Designing a minibinder against a cupin type-2 domain protein

The target is a cupin type-2 domain-containing protein from Alphaproteobacteria, and the sequence used here may be just one domain of it. Its binding site is made up mostly of loops, with a few residues from strands.

Target sequence: MTDHIPQYSWETIPERELRSGVVQKVFRGDDVLIGQTTLHPGMTTAPHSHPYEQIFMILKGRVTLHVGDQSFDCPAGTVVRIPPNVIHWADGPREEDGPALNMDVWTPLRPDYAEHTTYQTDRFSR

The starting design is a helical minibinder of 65 residues: MSPFAQGVMDVLNQLMQMIQAGDFSEKLVRKLLKWAKKVLPEATKSERKEIKKAMQEVKELLAQQ

The predicted pose of the binder on its target:
């Protein structure tokens, strides 16, 4: 018996403000979580680390990413791997560059963000 | 403690662990101390006291290297 596979759209997925100037939508698979985040000029920076591997991408705009003691100028097209447990953060885009659109992939599934994926009613775990 | 202040403390605690393990970048430690100082006014009075204590401990550990 084939399970129904629902289709979702980033356009209609619920969003939430993580912190001032940082607005995120999340989508989960079984083992992977994806975030689409809008980063606004003047956003609050929040250095942190987590035990999950993260693939950091910029789809539009430009930000500065810090991973450990390295810093990256990140225009659209950027892809950076952030290892588990390494302190990282982004500086917001410059005013003249406007908002940036970031995409993140985390693995394994990060439970704190996964709680915001209940709109995906097909994901009832056994 | 507020989630904001706990986040700052988590970073400072991780820096202490990295220094104690001998696996750290002085550049990163100094940058994050500067950040912690910059965001200190956003914390409550009692939270600032805890954060300042943690910052001082990081500085002392760094100086022992």
């Amino acid at each position: 018996m084939t399970d129904h596979i629902p289709q979702y759209s980033w356009e209609t997925i619920p969003e939430r403000e993580l912190r001032s100037g940082v607005v995120q939508k999340v989508f989960r698979g079984d083992d992977v979580l994806i975030g689409q985040t809008t980063l606004h000029p003047g956003m609050t920076t929040a250095p942190h680390s987590h035990p999950y591997e993260q693939i950091f991408m910029i789809l539009k705009g430009r930000v500065t990413l810090h991973v450990g003691d390295q810093s990256f100028d990140c225009p659209a097209g950027t892809v950076v791997r952030i290892p588990p447990n390494v302190i990282h953060w982004a500086d917001g885009p410059r005013e003249e560059d406007g908002p940036a659109l970031n995409m993140d992939v985390w693995t394994p599934l990060r439970p704190d963000y996964a709680e915001h994926t209940t709109y995906q009613t097909d994901r009832f775990s056994r | 403690m507020s989630p904001f202040a706990q986040g700052v403390m988590d970073v400072l605690n991780q820096l202490m662990q990295m220094i104690q393990a001998g696996d750290f970048s002085e550049k990163l430690v100094r940058k994050l101390l500067k950040w912690a100082k910059k965001v200190l006014p956003e914390a409550t009075k009692s939270e600032r006291k805890e954060i300042k204590k943690a910052m001082q401990e990081v500085k002392e550990l760094l100086a022992q290297q």

All structures and binding effects described here come from computational prediction, and none is an experimental measurement.

On the target, the site includes the loop from Thr44 to Ser49, the loop residues Gly68, Asp69, Asn85 and Ile87, and the strand residues His66, Ser71 and Trp89. In the binder's first helix, Val11 packs on Pro47, while Gln14 lies against Ile87 and hydrogen bonds to Ser49 and the Asn85 backbone. The binder's loop residue Ser25 hydrogen bonds to Asp69. From its second helix, Leu28, Lys31 and Leu32 gather around the target's Trp89, and Trp35 rests on Pro47. Each trial makes one substitution in the binder and is compared with the best design so far.

Trial 1 makes L32F in the second helix, and the variant underperforms the starting design in silico. Leu32 packs on the target's Pro47, Ile87 and Trp89, whereas phenylalanine keeps Pro47 and Trp89 but loses Ile87. The binder's Val8 gains contact with Pro47, and its Val11 with His48 and Ile87. The rigid ring may force an adjustment that these additions do not repay.

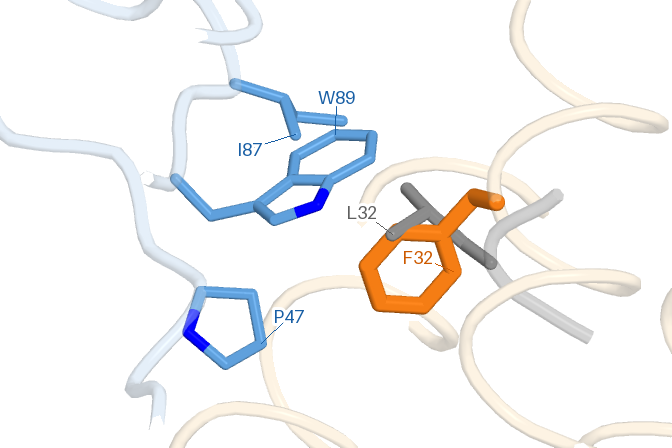
L32F beside the target's Pro47, Ile87 and Trp89, with the old side chain in gray, the new one in orange and target residues in blue. Each close-up shows one of several predicted models, with close polar atoms joined by dashes; the text counts only contacts that most of the models share.

In trial 2, K27R leaves predicted binding about the same. Lys27, in the second helix, only grazes the target's Asp69, while arginine forms a salt bridge with it and a hydrogen bond to its backbone. Exposed polar contacts compete with water, which may be why these add so little. Lysine stays.

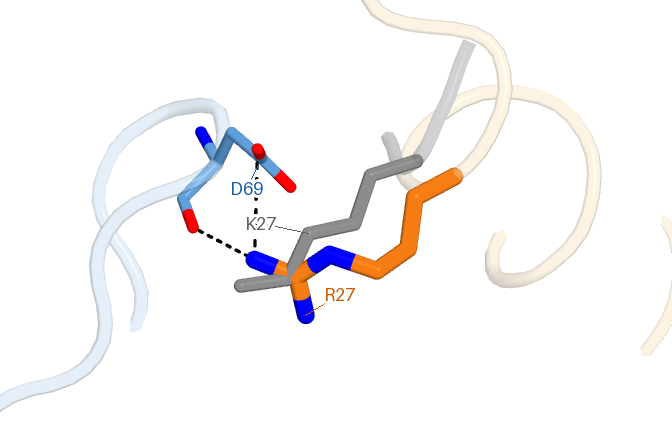
K27R and the target's Asp69.

With L32M, in trial 3, the design is predicted to bind more tightly. Methionine keeps leucine's packing on the target's Pro47 and Trp89 but not on Ile87, and the binder's Val11 loses its contact with Pro47. The contacts alone do not explain the gain, since phenylalanine reaches the same partners. A flexible, unbranched chain may simply settle between the two rings more easily. This variant becomes the best design so far.

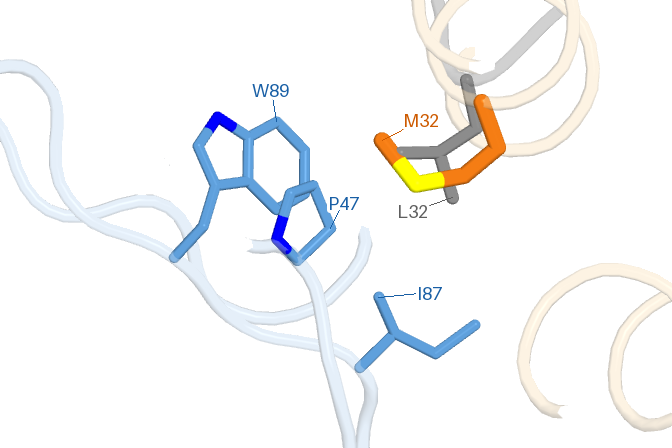
L32M with the target's Pro47, Ile87 and Trp89.

Trial 4 introduces K31R, which performs about as well in silico as the best design so far. Both side chains extend from the second helix to pack on the target's Trp89. Each is long and positively charged and can lie along an aromatic ring, so the exchange appears neutral. It is not kept.

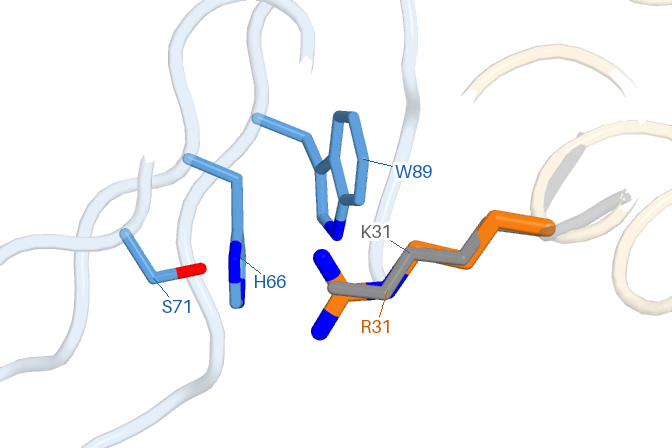
K31R near the target's His66, Ser71 and Trp89.

M18F, in trial 5, underperforms by a wide margin in silico. Met18 sits in the first helix and makes only slight contact with the target's Ile87. With phenylalanine there, the binder cannot be placed on the target with confidence. The ring may crowd the interface or disturb the binder's own packing, though there are no reliable contacts to show which.

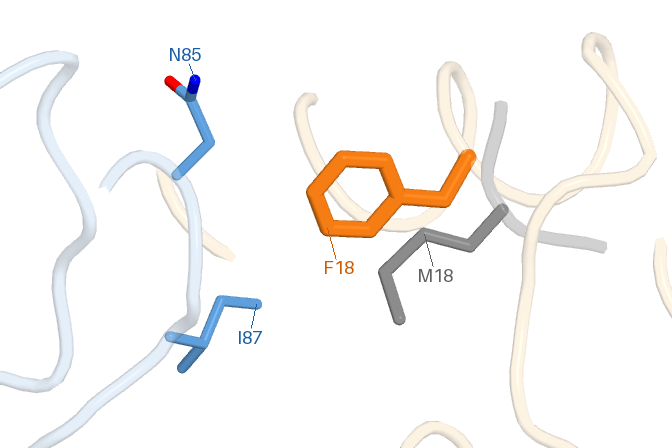
M18F near the target's Asn85 and Ile87.

Trial 6 tests W35L, and the design is predicted to bind much more weakly. Trp35, in the second helix, packs on the target's Pro47. Leucine touches Thr45, Pro47 and Trp89, and the binder's Val11 gains Pro47 and Ile87, while its Ser25 stops packing on Asp69. Proline rings pair well with aromatic faces, so the broad indole probably provides something that scattered aliphatic contacts cannot replace.

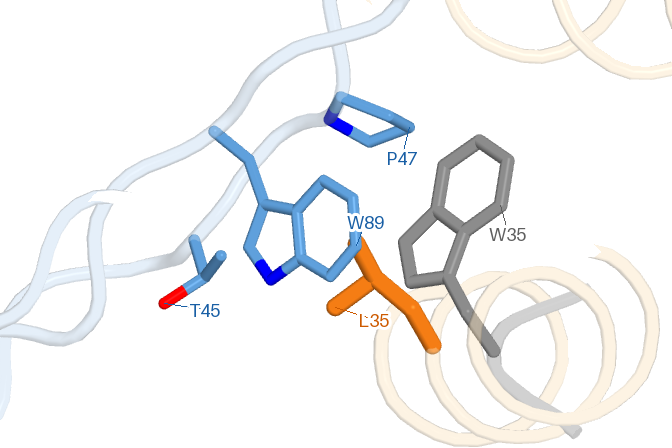
W35L with the target's Thr45, Pro47 and Trp89.

In trial 7, L15Y strongly underperforms in silico. Leu15, in the first helix, makes a hydrophobic contact with the target's Ile87, but the tyrosine variant has no dependable binding pose. A likely reason is that a larger ring with a polar hydroxyl fits poorly in a space suited to leucine.

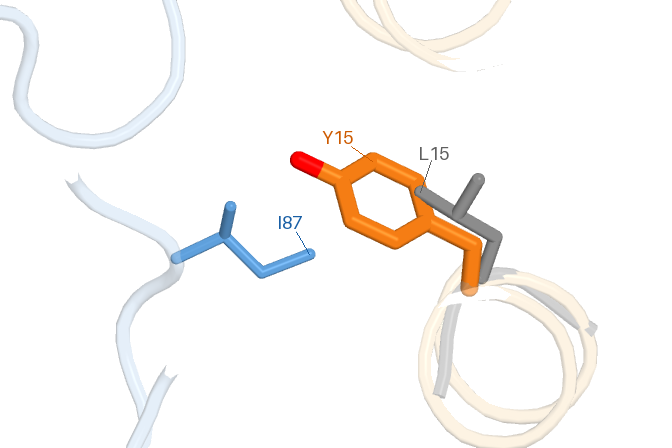
L15Y and the target's Ile87, with the variant laid onto the earlier design's pose.

Trial 8 makes F4Y, which outperforms the best design so far in silico. Phe4, near the start of the first helix, has no consistent contact with the target. Tyrosine packs on the target's Thr44 and Ala46 and hydrogen bonds to the backbone of Thr45. The added hydroxyl probably anchors the ring against this loop and so extends the interface. Tyr4 is carried forward with Met32.

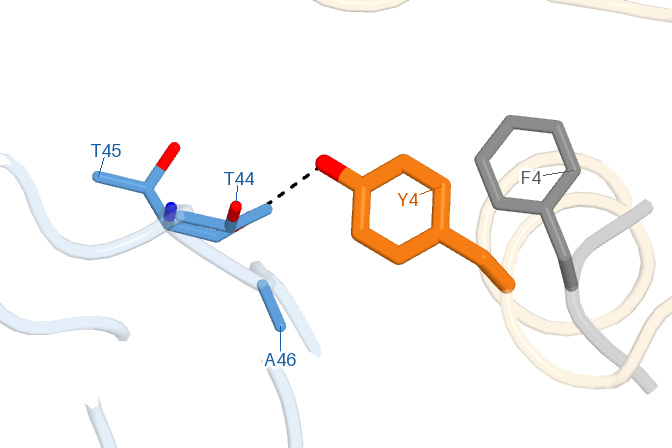
F4Y beside the target's Thr44, Thr45 and Ala46.

Much weaker binding is predicted for L28I in trial 9. In the best design so far, Leu28 of the second helix packs on the target's Gly68, Ile87 and Trp89. With isoleucine, no confident placement emerges. The two residues are equal in size, which suggests that shape matters here: isoleucine branches closer to the backbone and is also somewhat less suited to a helix.

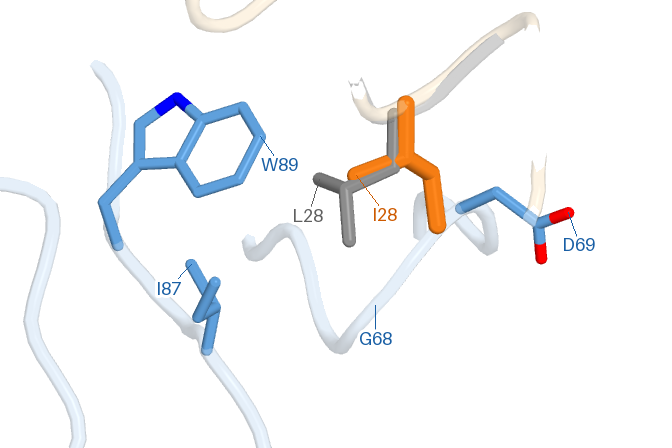
L28I near the target's Gly68, Asp69, Ile87 and Trp89, with the variant laid onto the earlier design's pose.

Trial 10 returns to K31R, now in the design containing Tyr4, and predicted binding is essentially unchanged. Arginine packs on the target's Trp89 as lysine does, and this time it also hydrogen bonds to His66. That bond brings no clear benefit, perhaps because it is exposed to water, and Lys31 remains.

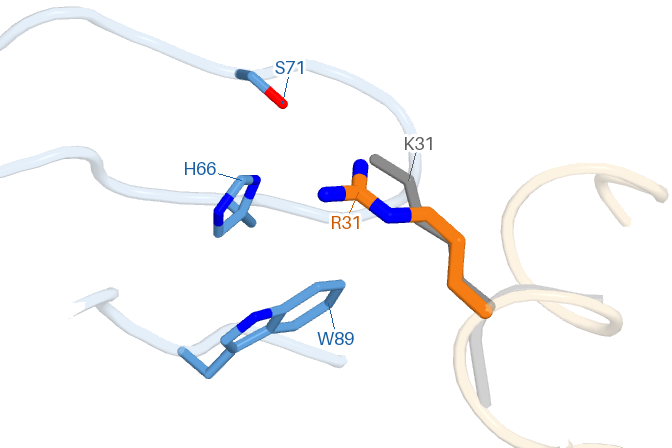
K31R in the Tyr4 design, with the target's His66, Ser71 and Trp89.

K31L, in trial 11, also comes out about level in silico. The shorter leucine only brushes the target's Trp89, where lysine packs against it. Meanwhile the binder's Lys27 gains packing on Asp69 and a hydrogen bond to its backbone. These changes may offset each other, and a positive charge at position 31 does not seem essential. The substitution is not adopted.

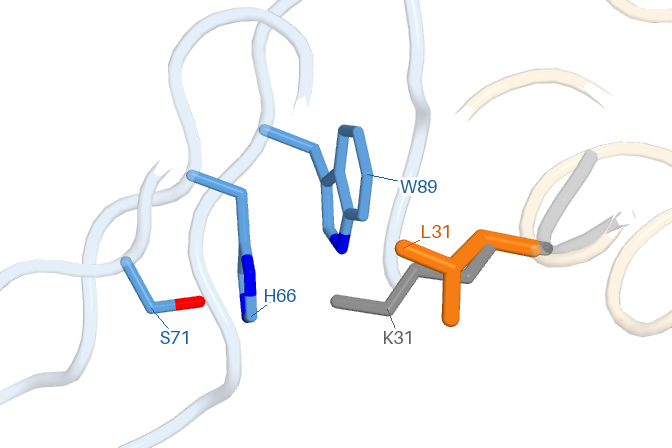
K31L near the target's His66, Ser71 and Trp89.

In trial 12, L28M is predicted to bind far more weakly. Leucine's packing on the target's Gly68, Ile87 and Trp89 gives way to an uncertain pose. Methionine is just as able to make hydrophobic contacts and suits a helix, so this again points to a need for leucine's particular branched shape.

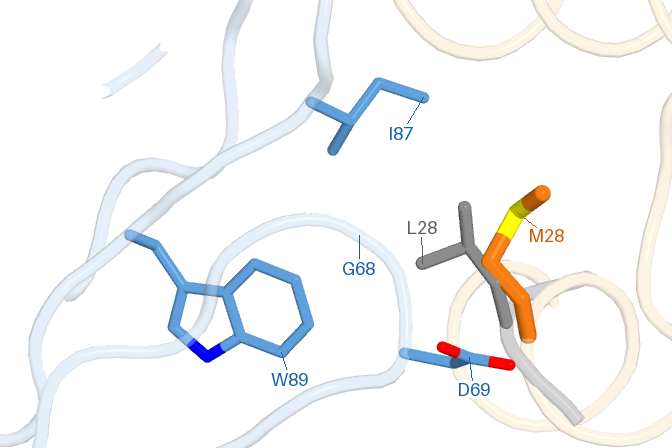
L28M near the target's Gly68, Asp69, Ile87 and Trp89, with the variant laid onto the earlier design's pose.

Trial 13 tries L28F, which underperforms heavily in silico. Phenylalanine keeps leucine's contacts with the target's Gly68, Ile87 and Trp89 and adds Asp69. Elsewhere in the binder, Val11 regains Pro47, but Ser25 no longer packs on Asp69. The larger ring may nudge the binder's loop out of position, so that touching more of the target comes with a poorer fit.

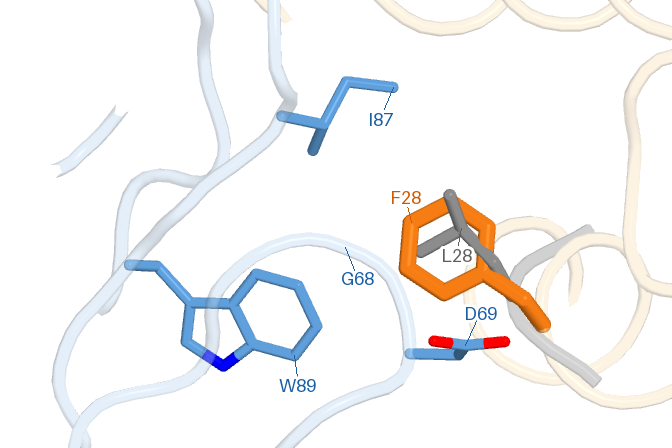
L28F with the target's Gly68, Asp69, Ile87 and Trp89.

With K27H, in trial 14, the design is predicted to bind more weakly. Histidine hydrogen bonds to the target's Asp69, which lysine hardly touches, so the contacts do not account for the loss. One possibility is that a mostly neutral histidine gives up the attraction that lysine and arginine both have for the acidic Asp69.

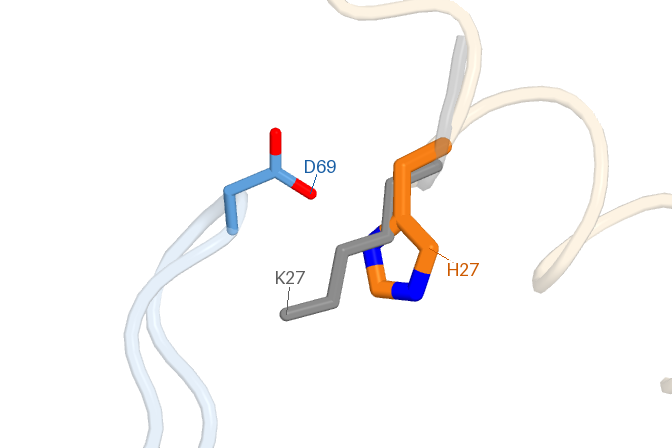
K27H and the target's Asp69.

Q14E underperforms in silico in trial 15. Like Gln14, glutamate hydrogen bonds to the target's Ser49 and packs on Ile87, but the bond to the Asn85 backbone disappears. Glutamine's amide can donate a hydrogen bond to a backbone carbonyl and a charged glutamate cannot, which probably explains the difference.

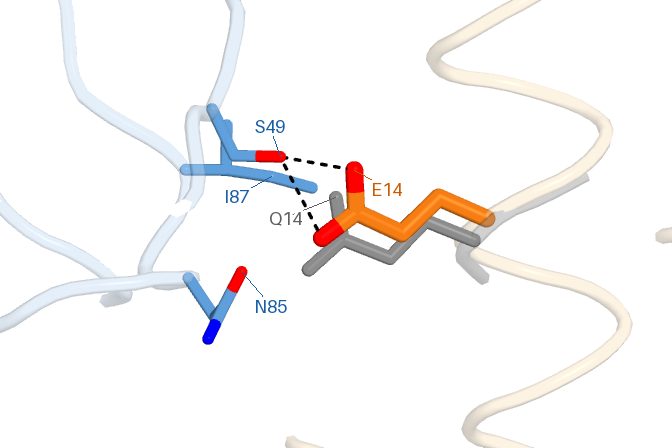
Q14E with the target's Ser49, Asn85 and Ile87.

Trial 16 makes W35M, and the variant is predicted to bind much more weakly. Tryptophan rests on the target's Pro47, whereas with methionine the binder finds no reliable position. Together with the leucine result, this suggests that a smaller hydrophobic chain cannot stand in for the flat aromatic surface.

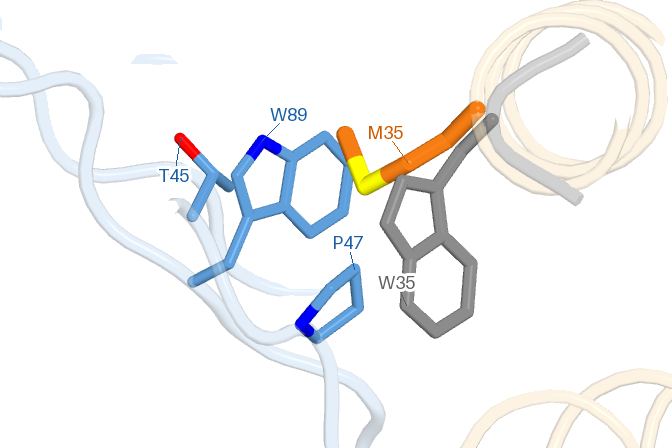
W35M near the target's Thr45, Pro47 and Trp89, with the variant laid onto the earlier design's pose.

In trial 17, L28Y greatly underperforms the best design so far in silico. Leucine's contacts with the target's Gly68, Ile87 and Trp89 are replaced by a pose too uncertain to interpret. Tyrosine has the bulk of phenylalanine plus a hydroxyl that needs a partner, and like the other replacements it seems a poor match for this space.

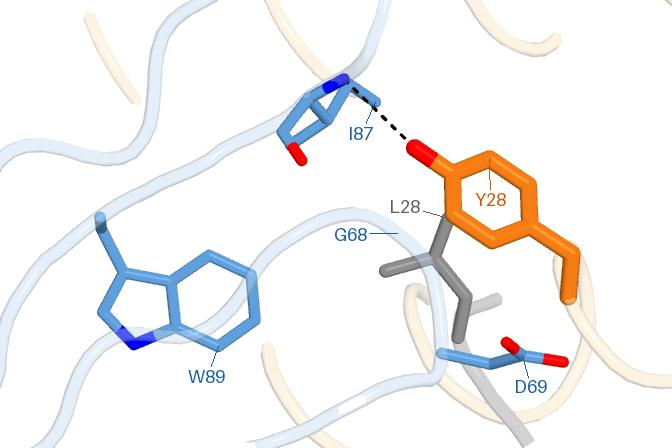
L28Y near the target's Gly68, Asp69, Ile87 and Trp89, with the variant laid onto the earlier design's pose.

For K31H, in trial 18, the prediction is far weaker binding. Lys31 packs on the target's Trp89, but the binder shifts in this variant and histidine packs on the target's Pro108 instead. Since leucine is tolerated with little Trp89 contact, losing the charge or that packing is unlikely to be the whole cause. The short, polar ring may itself be unwelcome here.

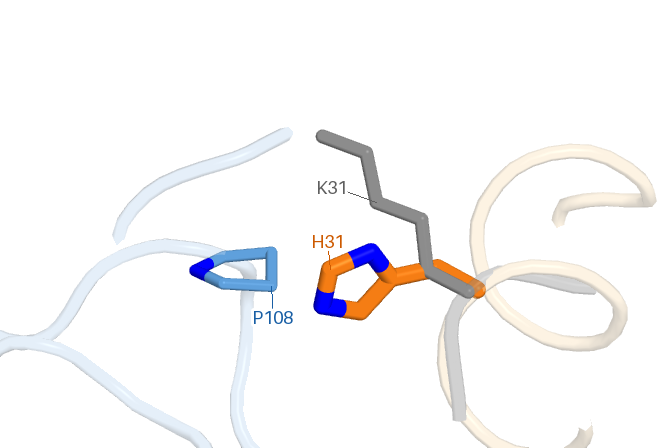
K31H and the target's Pro108, with the old binder laid onto the new pose.

Trial 19 tests Q14N, which is predicted to bind much more weakly. Asparagine keeps glutamine's hydrogen bond to the target's Ser49 and its packing on Ile87, but loses the bond to the Asn85 backbone. It has the same amide on a shorter chain, so it probably cannot span both partners. Glutamate loses the same bond, suggesting that the position needs both reach and a donor.

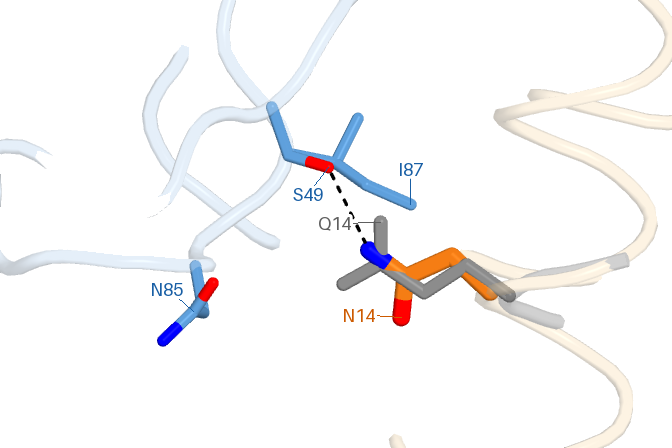
Q14N with the target's Ser49, Asn85 and Ile87.

The best design overall is the one from trial 8, carrying F4Y and L32M. It outperforms the starting design by a large margin in silico, and its interface is predicted with confidence.

Final sequence: MSPYAQGVMDVLNQLMQMIQAGDFSEKLVRKMLKWAKKVLPEATKSERKEIKKAMQEVKELLAQQ

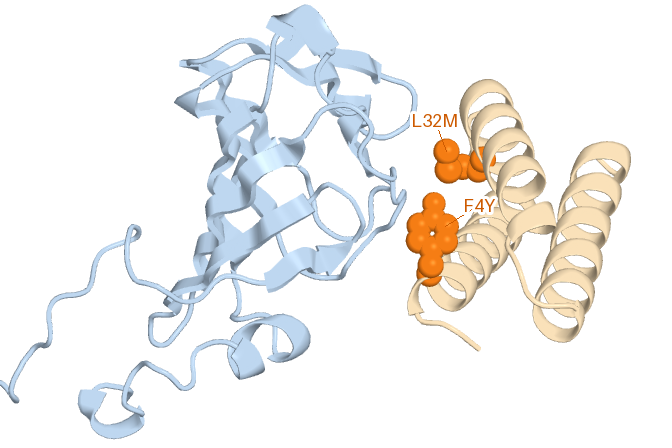
The whole final complex, with the target in pale blue, the binder in pale orange and the side chains changed by F4Y and L32M as orange spheres.

For this target, the predictions favor a closely fitted hydrophobic patch over its Pro47, Ile87 and Trp89. The binder supplies this with leucine at position 28 against Gly68, Ile87 and Trp89, leucine at 15 against Ile87, a flexible methionine at 32 against Pro47 and Trp89, and a broad tryptophan at 35 on Pro47. Around the patch, they favor hydrogen bonds to the target's backbone, from tyrosine at 4 to Thr45 and from glutamine at 14 to Asn85. That glutamine also bonds to Ser49, and the binder's Ser25, which is never varied, bonds to Asp69.

Binder positions 27 and 31 are more permissive, with lysine or arginine accepted at both and leucine at 31, although extra polar contacts there bring no clear predicted gain. The predictions disfavor histidine at either position, the aromatic replacements tried at 15, 18, 28 and 32, even conservative changes to Leu28, smaller aliphatic chains at 35, and a shorter or acidic residue at 14. Across the site, they favor side chains that fit over those that merely add contacts.